Side chain fit in a minibinder against a DUF6922 protein

The starting design is a 68-residue minibinder that lays a helix and a small sheet against a DUF6922 domain-containing protein from Bacteroidota. All structures and outcomes are computed rather than measured, each effect coming from a comparison of modelled interfaces.

Target: MKEQTDQNRRVLVVQWKKLAEHSFEIFSSLKNFCENHPAYNYNTLNNYLSKRKIPFENDEIRIERKPVQHRSAQPDLPKHLFWEFDFDKMDWQRSYRTVIERVIERGLPAEWETMINFYSRKRVISALTEDIPYLTDHGMEAACTYFQLSKTQLKCYTRKLLRQEHWN

Starting design: FREFIRSFMEALRSLGIEIVELEFDAPNGFARFRILLPTDDGPEEIFVDIFREGDSYSIEPWALPEDR

Modelled complex:
Amino acid sequence: MKEQTDQNRRVLVVQWKKLAEHSFEIFSSLKNFCENHPAYNYNTLNNYLSKRKIPFENDEIRIERKPVQHRSAQPDLPKHLFWEFDFDKMDWQRSYRTVIERVIERGLPAEWETMINFYSRKRVISALTEDIPYLTDHGMEAACTYFQLSKTQLKCYTRKLLRQEHWN
Amino acid sequence: FREFIRSFMEALRSLGIEIVELEFDAPNGFARFRILLPTDDGPEEIFVDIFREGDSYSIEPWALPEDR
């Protein structure tokens, strides 16, 4: 598992909970936030956010420093996995079901890591449990082994069982 | 989700943040903003990915490796 947090630039993500015109705002720094919202004290918030490493939160607002991760705009995956698509014009985020399915069914171990780094482990698992409608039996076993899931957690397996129960 | 993304666009514009590009996929609950975030050292380009996760949203800032 690779994370690079202490060397990354941070931004401030702000969520407003009450009667605000905007639910979320983003700022380059806490100083920038306080310039736009003078009711909030820089030193108080800076001490809190620096020492506790958790979001500041009350009834009106949630403030979190988030690291800006460096990553590619698209995954480093080979064209041959996606031969029927115009690879240079693929919408990698919209096509996530296809990309995840292909990597699971046909990808090398390094390509699984590329997929996970691009979408996050959480999103890949969520797609398997809630979205991806079909994998082969081999693909299901590979995904369960890799992510330590049971087949009953997979959307595609549940769909397969329901079809089989409907037919005798 | 469209309403949330529209609200976030308005918030960015209200703060004077330029939106260079928006990739928007409402059916899949995904948006990617490429913005010029004002900093003390001048505008900095970052990406902000927004995912719908049930009743909430996930906001993930990221950047390309840059060689200045």

On the binder's helix, F4 and F8 rest on target F24, while L15 meets target E25 and F27. The binder's fourth strand and the loop after it form backbone hydrogen bonds with target Q69 and R71, and acidic side chains pair with target R9, K66, R71 and K122. Each mutant is made from, and compared with, the working design, meaning the best design so far.

The first mutant is L37Y, on the second strand, where the leucine lies against target F27 and S28. Predicted binding is weaker. The tyrosine keeps both contacts and adds target I26, but binder P38 loses its backbone hydrogen bond to target S28, so the larger ring may displace the neighboring backbone.

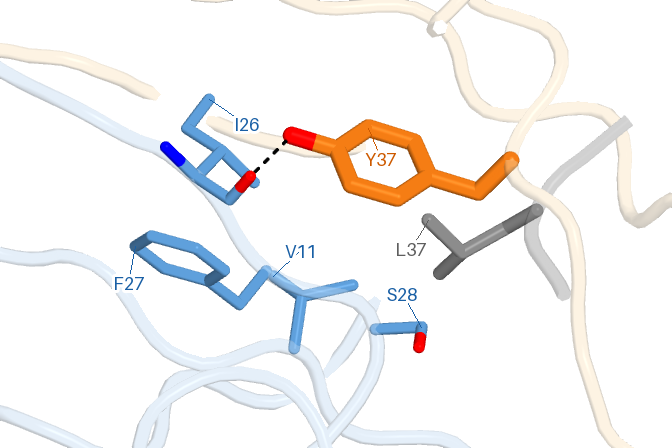
L37Y beside target V11, I26, F27 and S28, with the old side chain gray, the new one orange and target residues blue. In every panel, a dashed line is a polar contact in that particular model; the text follows the consensus of the predictions, so the two can differ.

L37V puts a smaller side chain against target F27 and S28. It is predicted to impair binding. Valine no longer reaches F27, and the hydrogen bond from binder P38 is again lost, suggesting that the site needs leucine's length and shape.

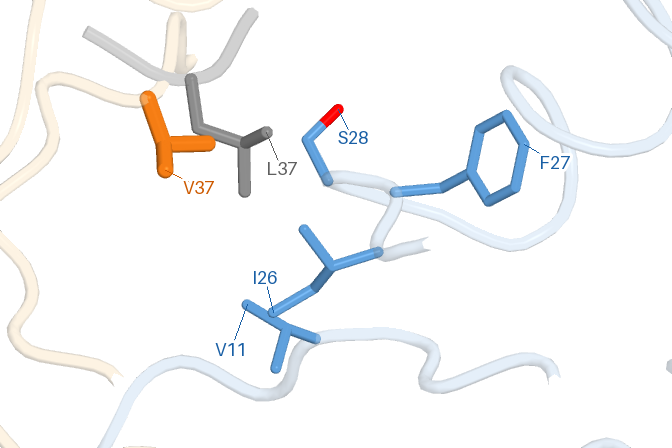
L37V beside target V11, I26, F27 and S28.

The next mutant combines A11S, at a helix contact with target H22, and P61A, where proline touches target V11 and K66. Predicted affinity is about the same, and neither edit is kept. Both residues give up that packing, but A61 retains the backbone bond to target Q69, and new contacts with target S23 and I26 may compensate.

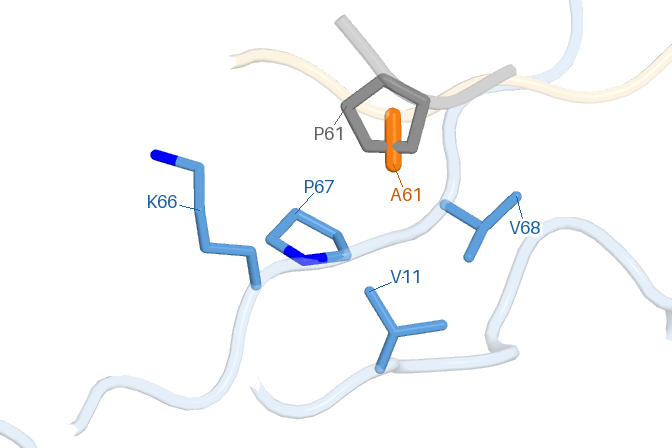
P61A beside target V11, K66, P67 and V68.

E53K and E60L replace glutamates that form salt bridges with target K122 and K66, respectively. Predicted binding hardly changes, so the working design stands. Both bridges disappear and the binder shifts, bringing its I46 and V48 onto target V68 and I26. This nonpolar packing may offset the lost charge pairs.

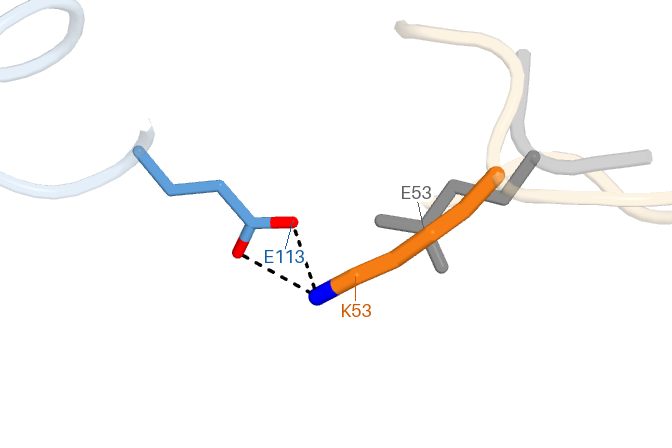
E53K and target E113, with the old binder laid onto the new pose.

S7R, R32L and L37R change a serine that grazes target E21 to S23, an arginine against target Q93, and the leucine on target F27 and S28. The mutant is a poorer predicted binder. The pose shifts, and the new side chains only brush the target. Lost packing at position 37 is a plausible cause, though the edits are not separated.

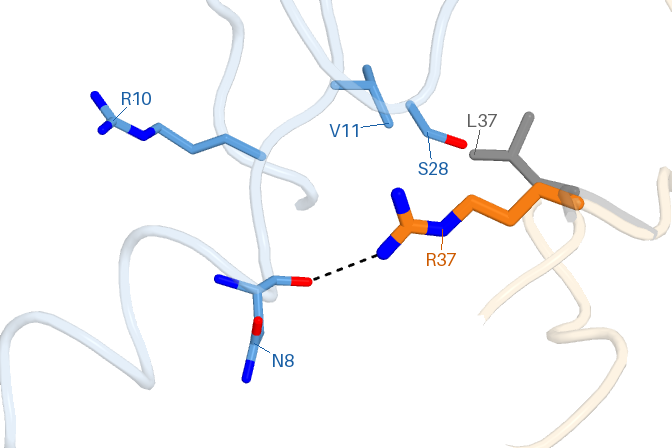
L37R near target N8, R10, V11 and S28, with the old binder laid onto the new pose.

E44A removes the acid paired with target R9, while P61I replaces the proline on target V11 and K66. The pair is predicted to stabilize the complex, and both edits enter the working design. A44 has little contact, whereas I61 meets target V11, V13 and V68 and keeps the backbone bond to Q69. A branched hydrocarbon probably suits these valines, although E44A may contribute.

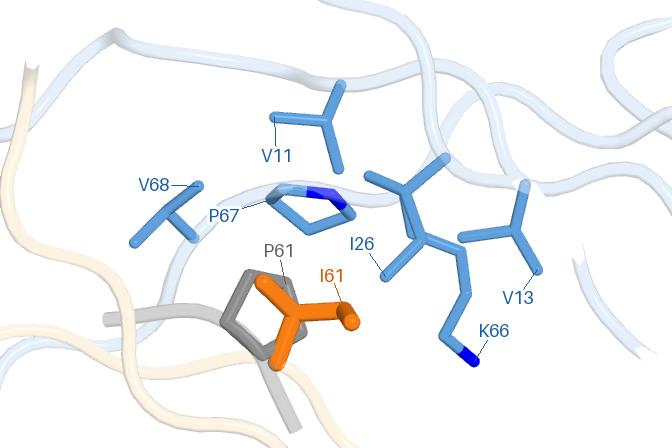
P61I beside target V11, V13, I26 and K66 to V68.

L15W alters the contact with target E25 and F27, W62M replaces the ring on target Q69 and R71, and E66H changes a loop residue with no steady partner. Together they make predicted binding far weaker. The binder can no longer be placed reliably, so there are no new contacts to explain the result.

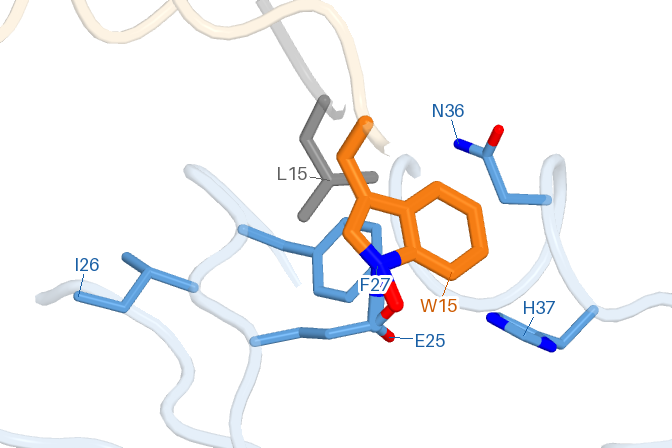
L15W near target E25, I26, F27, N36 and H37.

L37Q and W62Y replace the leucine, now touching target V11 and I26 to S28, and the tryptophan on target Q69 and R71. Predicted affinity is lower. Y62 keeps the same partners, while Q37 hydrogen bonds to the backbone of target F27 but packs only against S28. The polar bond may not repay the lost hydrophobic contact.

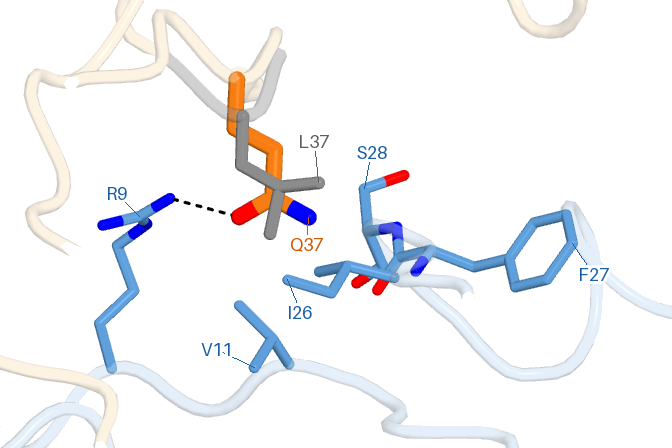
L37Q beside target R9, V11, I26, F27 and S28.

N28P changes a loop residue that lies against target E130. It is predicted to improve binding and is carried forward. The proline touches target E130 and D131, binder A26 and P27 settle on target Y96, and the A26 backbone bonds to target R123. Consecutive prolines probably stiffen the loop in a shape that fits this surface.

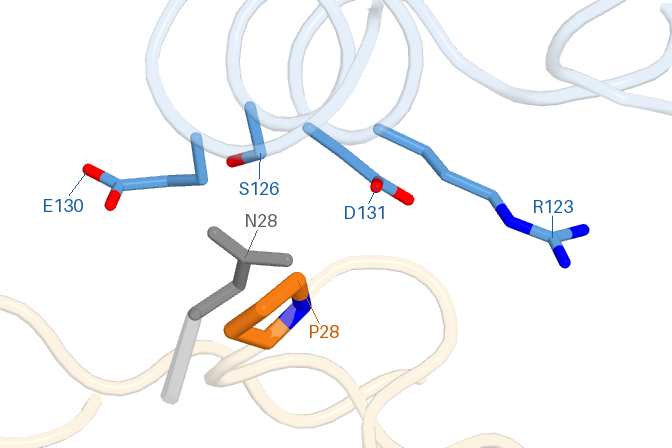
N28P beside target R123, S126, E130 and D131.

E23Y replaces a first-strand glutamate paired with target R123. The result is a much poorer predicted binder. Tyrosine lies against target Q93 and R94 instead, and binder L37 and V48 lose contact with target F27 and I26. The cost may reflect both the missing salt bridge and looser packing elsewhere.

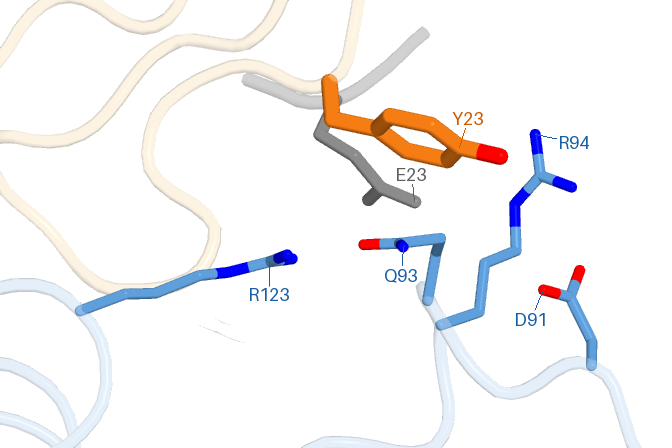
E23Y near target D91, Q93, R94 and R123.

E3K, S7R and I46L change a helix residue with no steady contact, a serine on target E21, and an isoleucine on target V68. Predicted affinity is higher, and all three join the working design. K3 remains free, R7 skims target L19, H22 and S23, and L46 stays on target V68, which binder I61 leaves. These contacts do not explain the gain.

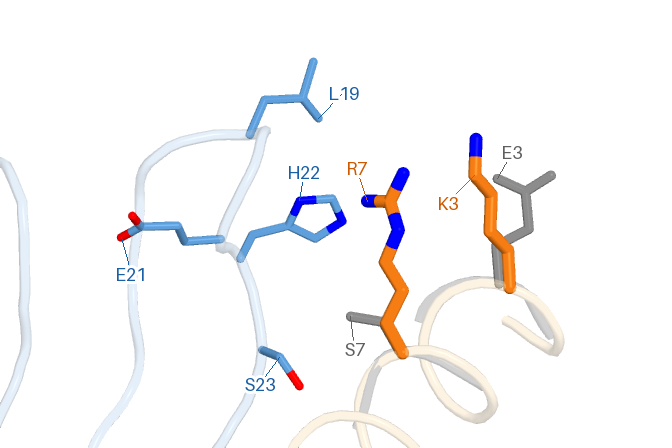
S7R and E3K with target L19, E21, H22 and S23.

L37F, I61T and A63L alter the leucine on target I26 to S28, the isoleucine on target V11 and I26, and an alanine whose backbone pairs with target Q69 and R71. They are predicted to destabilize the complex greatly. L63 keeps its bonds and adds target V68 and H70, but F37 and T61 both lose target I26, and F37 also loses F27. Poorer packing on this hydrophobic patch probably outweighs the additions.

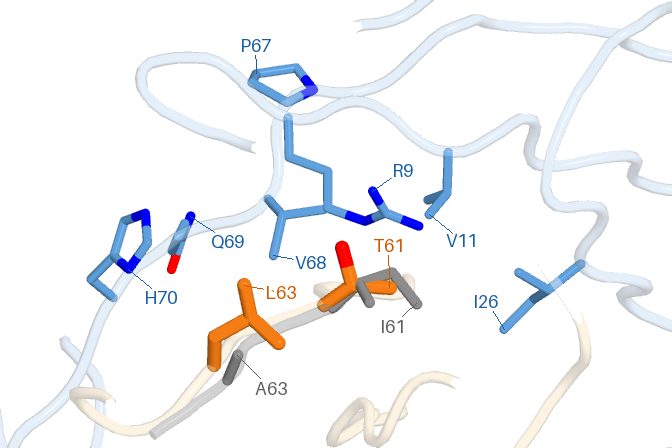
I61T and A63L near target R9, V11, I26 and P67 to H70.

R7S and I61P restore two starting residues, replacing the arginine near target H22 and the isoleucine on target V11 and I26. Predicted binding is much weaker. S7 returns to target E21 and P61 to target V11 and K66, while target I26 loses contact with binder positions 8, 48 and 61. This again suggests that covering I26 matters, though neither reversal is tested alone.

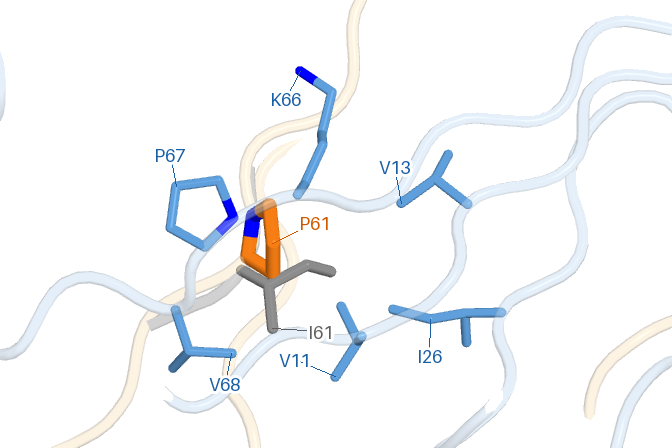
I61P beside target V11, V13, I26 and K66 to V68.

F30Y adds a hydroxyl to a second-strand ring lying on target R123. It is predicted to impair binding. The ring keeps its partner, but binder R32 loses its hydrogen bond to the backbone of target Y119, perhaps because the hydroxyl disturbs its surroundings.

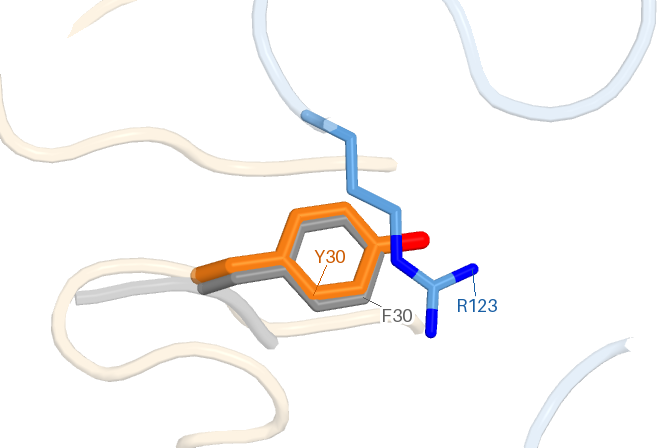
F30Y beside target R123.

Y57K replaces a fourth-strand tyrosine that rests on target F24. Predicted affinity is lower. Lysine still touches F24, but a flexible, charged chain is probably a poorer partner for that ring than another aromatic residue.

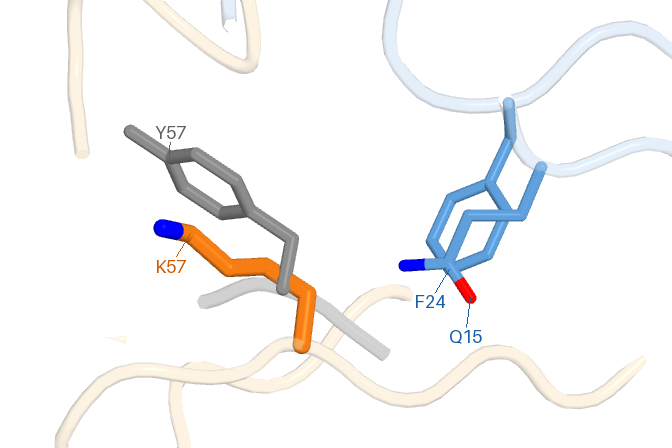
Y57K beside target Q15 and F24.

L37M and F51E change the leucine on target I26 to S28 and a third-strand ring on target K122 and R123. This mutant is a far poorer predicted binder. M37 keeps leucine's partners, while E51 forms a salt bridge with target K122 but leaves R123, which also loses its bond to binder A26. Covering these long basic side chains may matter more than matching their charge.

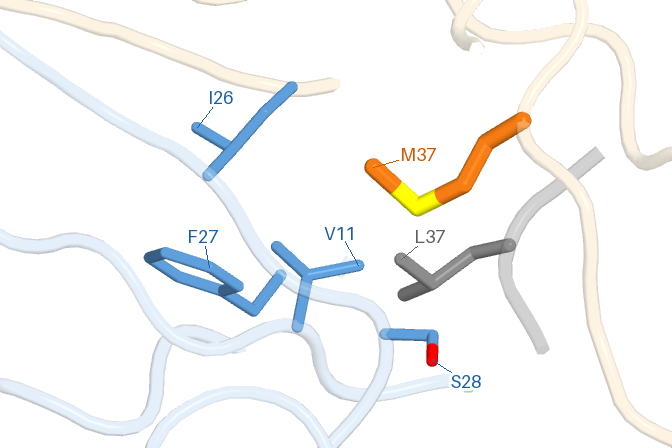
L37M beside target V11, I26, F27 and S28.

A11G, F51I and E53V replace an alanine grazing target S23 to E25, the ring on target K122 and R123, and the acid paired with K122. Predicted affinity is far lower. G11 and V53 have no steady partners, and I51 holds only target R123. Since an earlier mutant tolerates losing E53, the smaller side chain at 51 or a helix loosened by glycine seems the likelier cause.

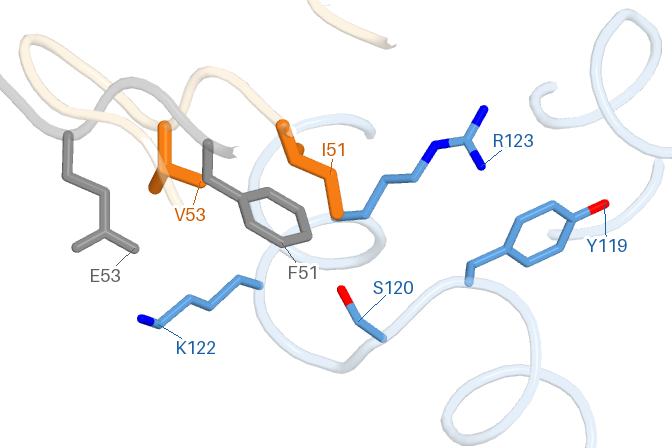
F51I and E53V near target Y119, S120, K122 and R123.

E60D shortens an acid that now pairs with target R71. Predicted binding is essentially unchanged, and the edit is not kept. D60 only brushes target K66, Q69 and K122, and binder D49 also loses its bridge to R71, suggesting that these charge pairs contribute little.

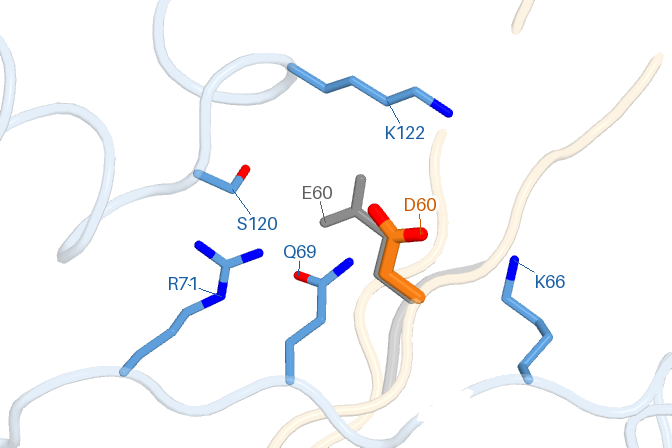
E60D near target K66, Q69, R71, S120 and K122.

The best design overall carries E3K, S7R, N28P, E44A, I46L and P61I. Its interface is modelled with confidence, and its predicted binding is far stronger than that of the starting design.

Final design: FRKFIRRFMEALRSLGIEIVELEFDAPPGFARFRILLPTDDGPAELFVDIFREGDSYSIEIWALPEDR

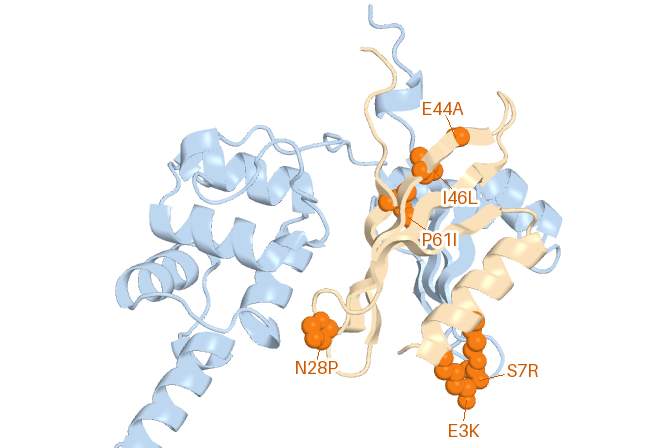
The final complex, with the target pale blue, the binder pale orange and side chains that differ from the start as orange spheres.

The predictions favor a binder that covers target V11, F24, I26 and F27 with closely fitting nonpolar side chains. On the binder, that means leucine at 37, isoleucine at 61 and an aromatic ring at 57, alongside F4, F8 and L15, with backbone pairing to target Q69 and R71. Around target R123, they favor proline at binder position 28, phenylalanines at 30 and 51, and glutamate over tyrosine at 23, although its salt bridge comes and goes.

The salt bridges from binder positions 44, 53 and 60 appear more dispensable. The changes to avoid, by these predictions, are larger, smaller or polar residues at 37, a hydroxyl on the ring at 30, and charged side chains in place of the rings at 57 and, probably, 51.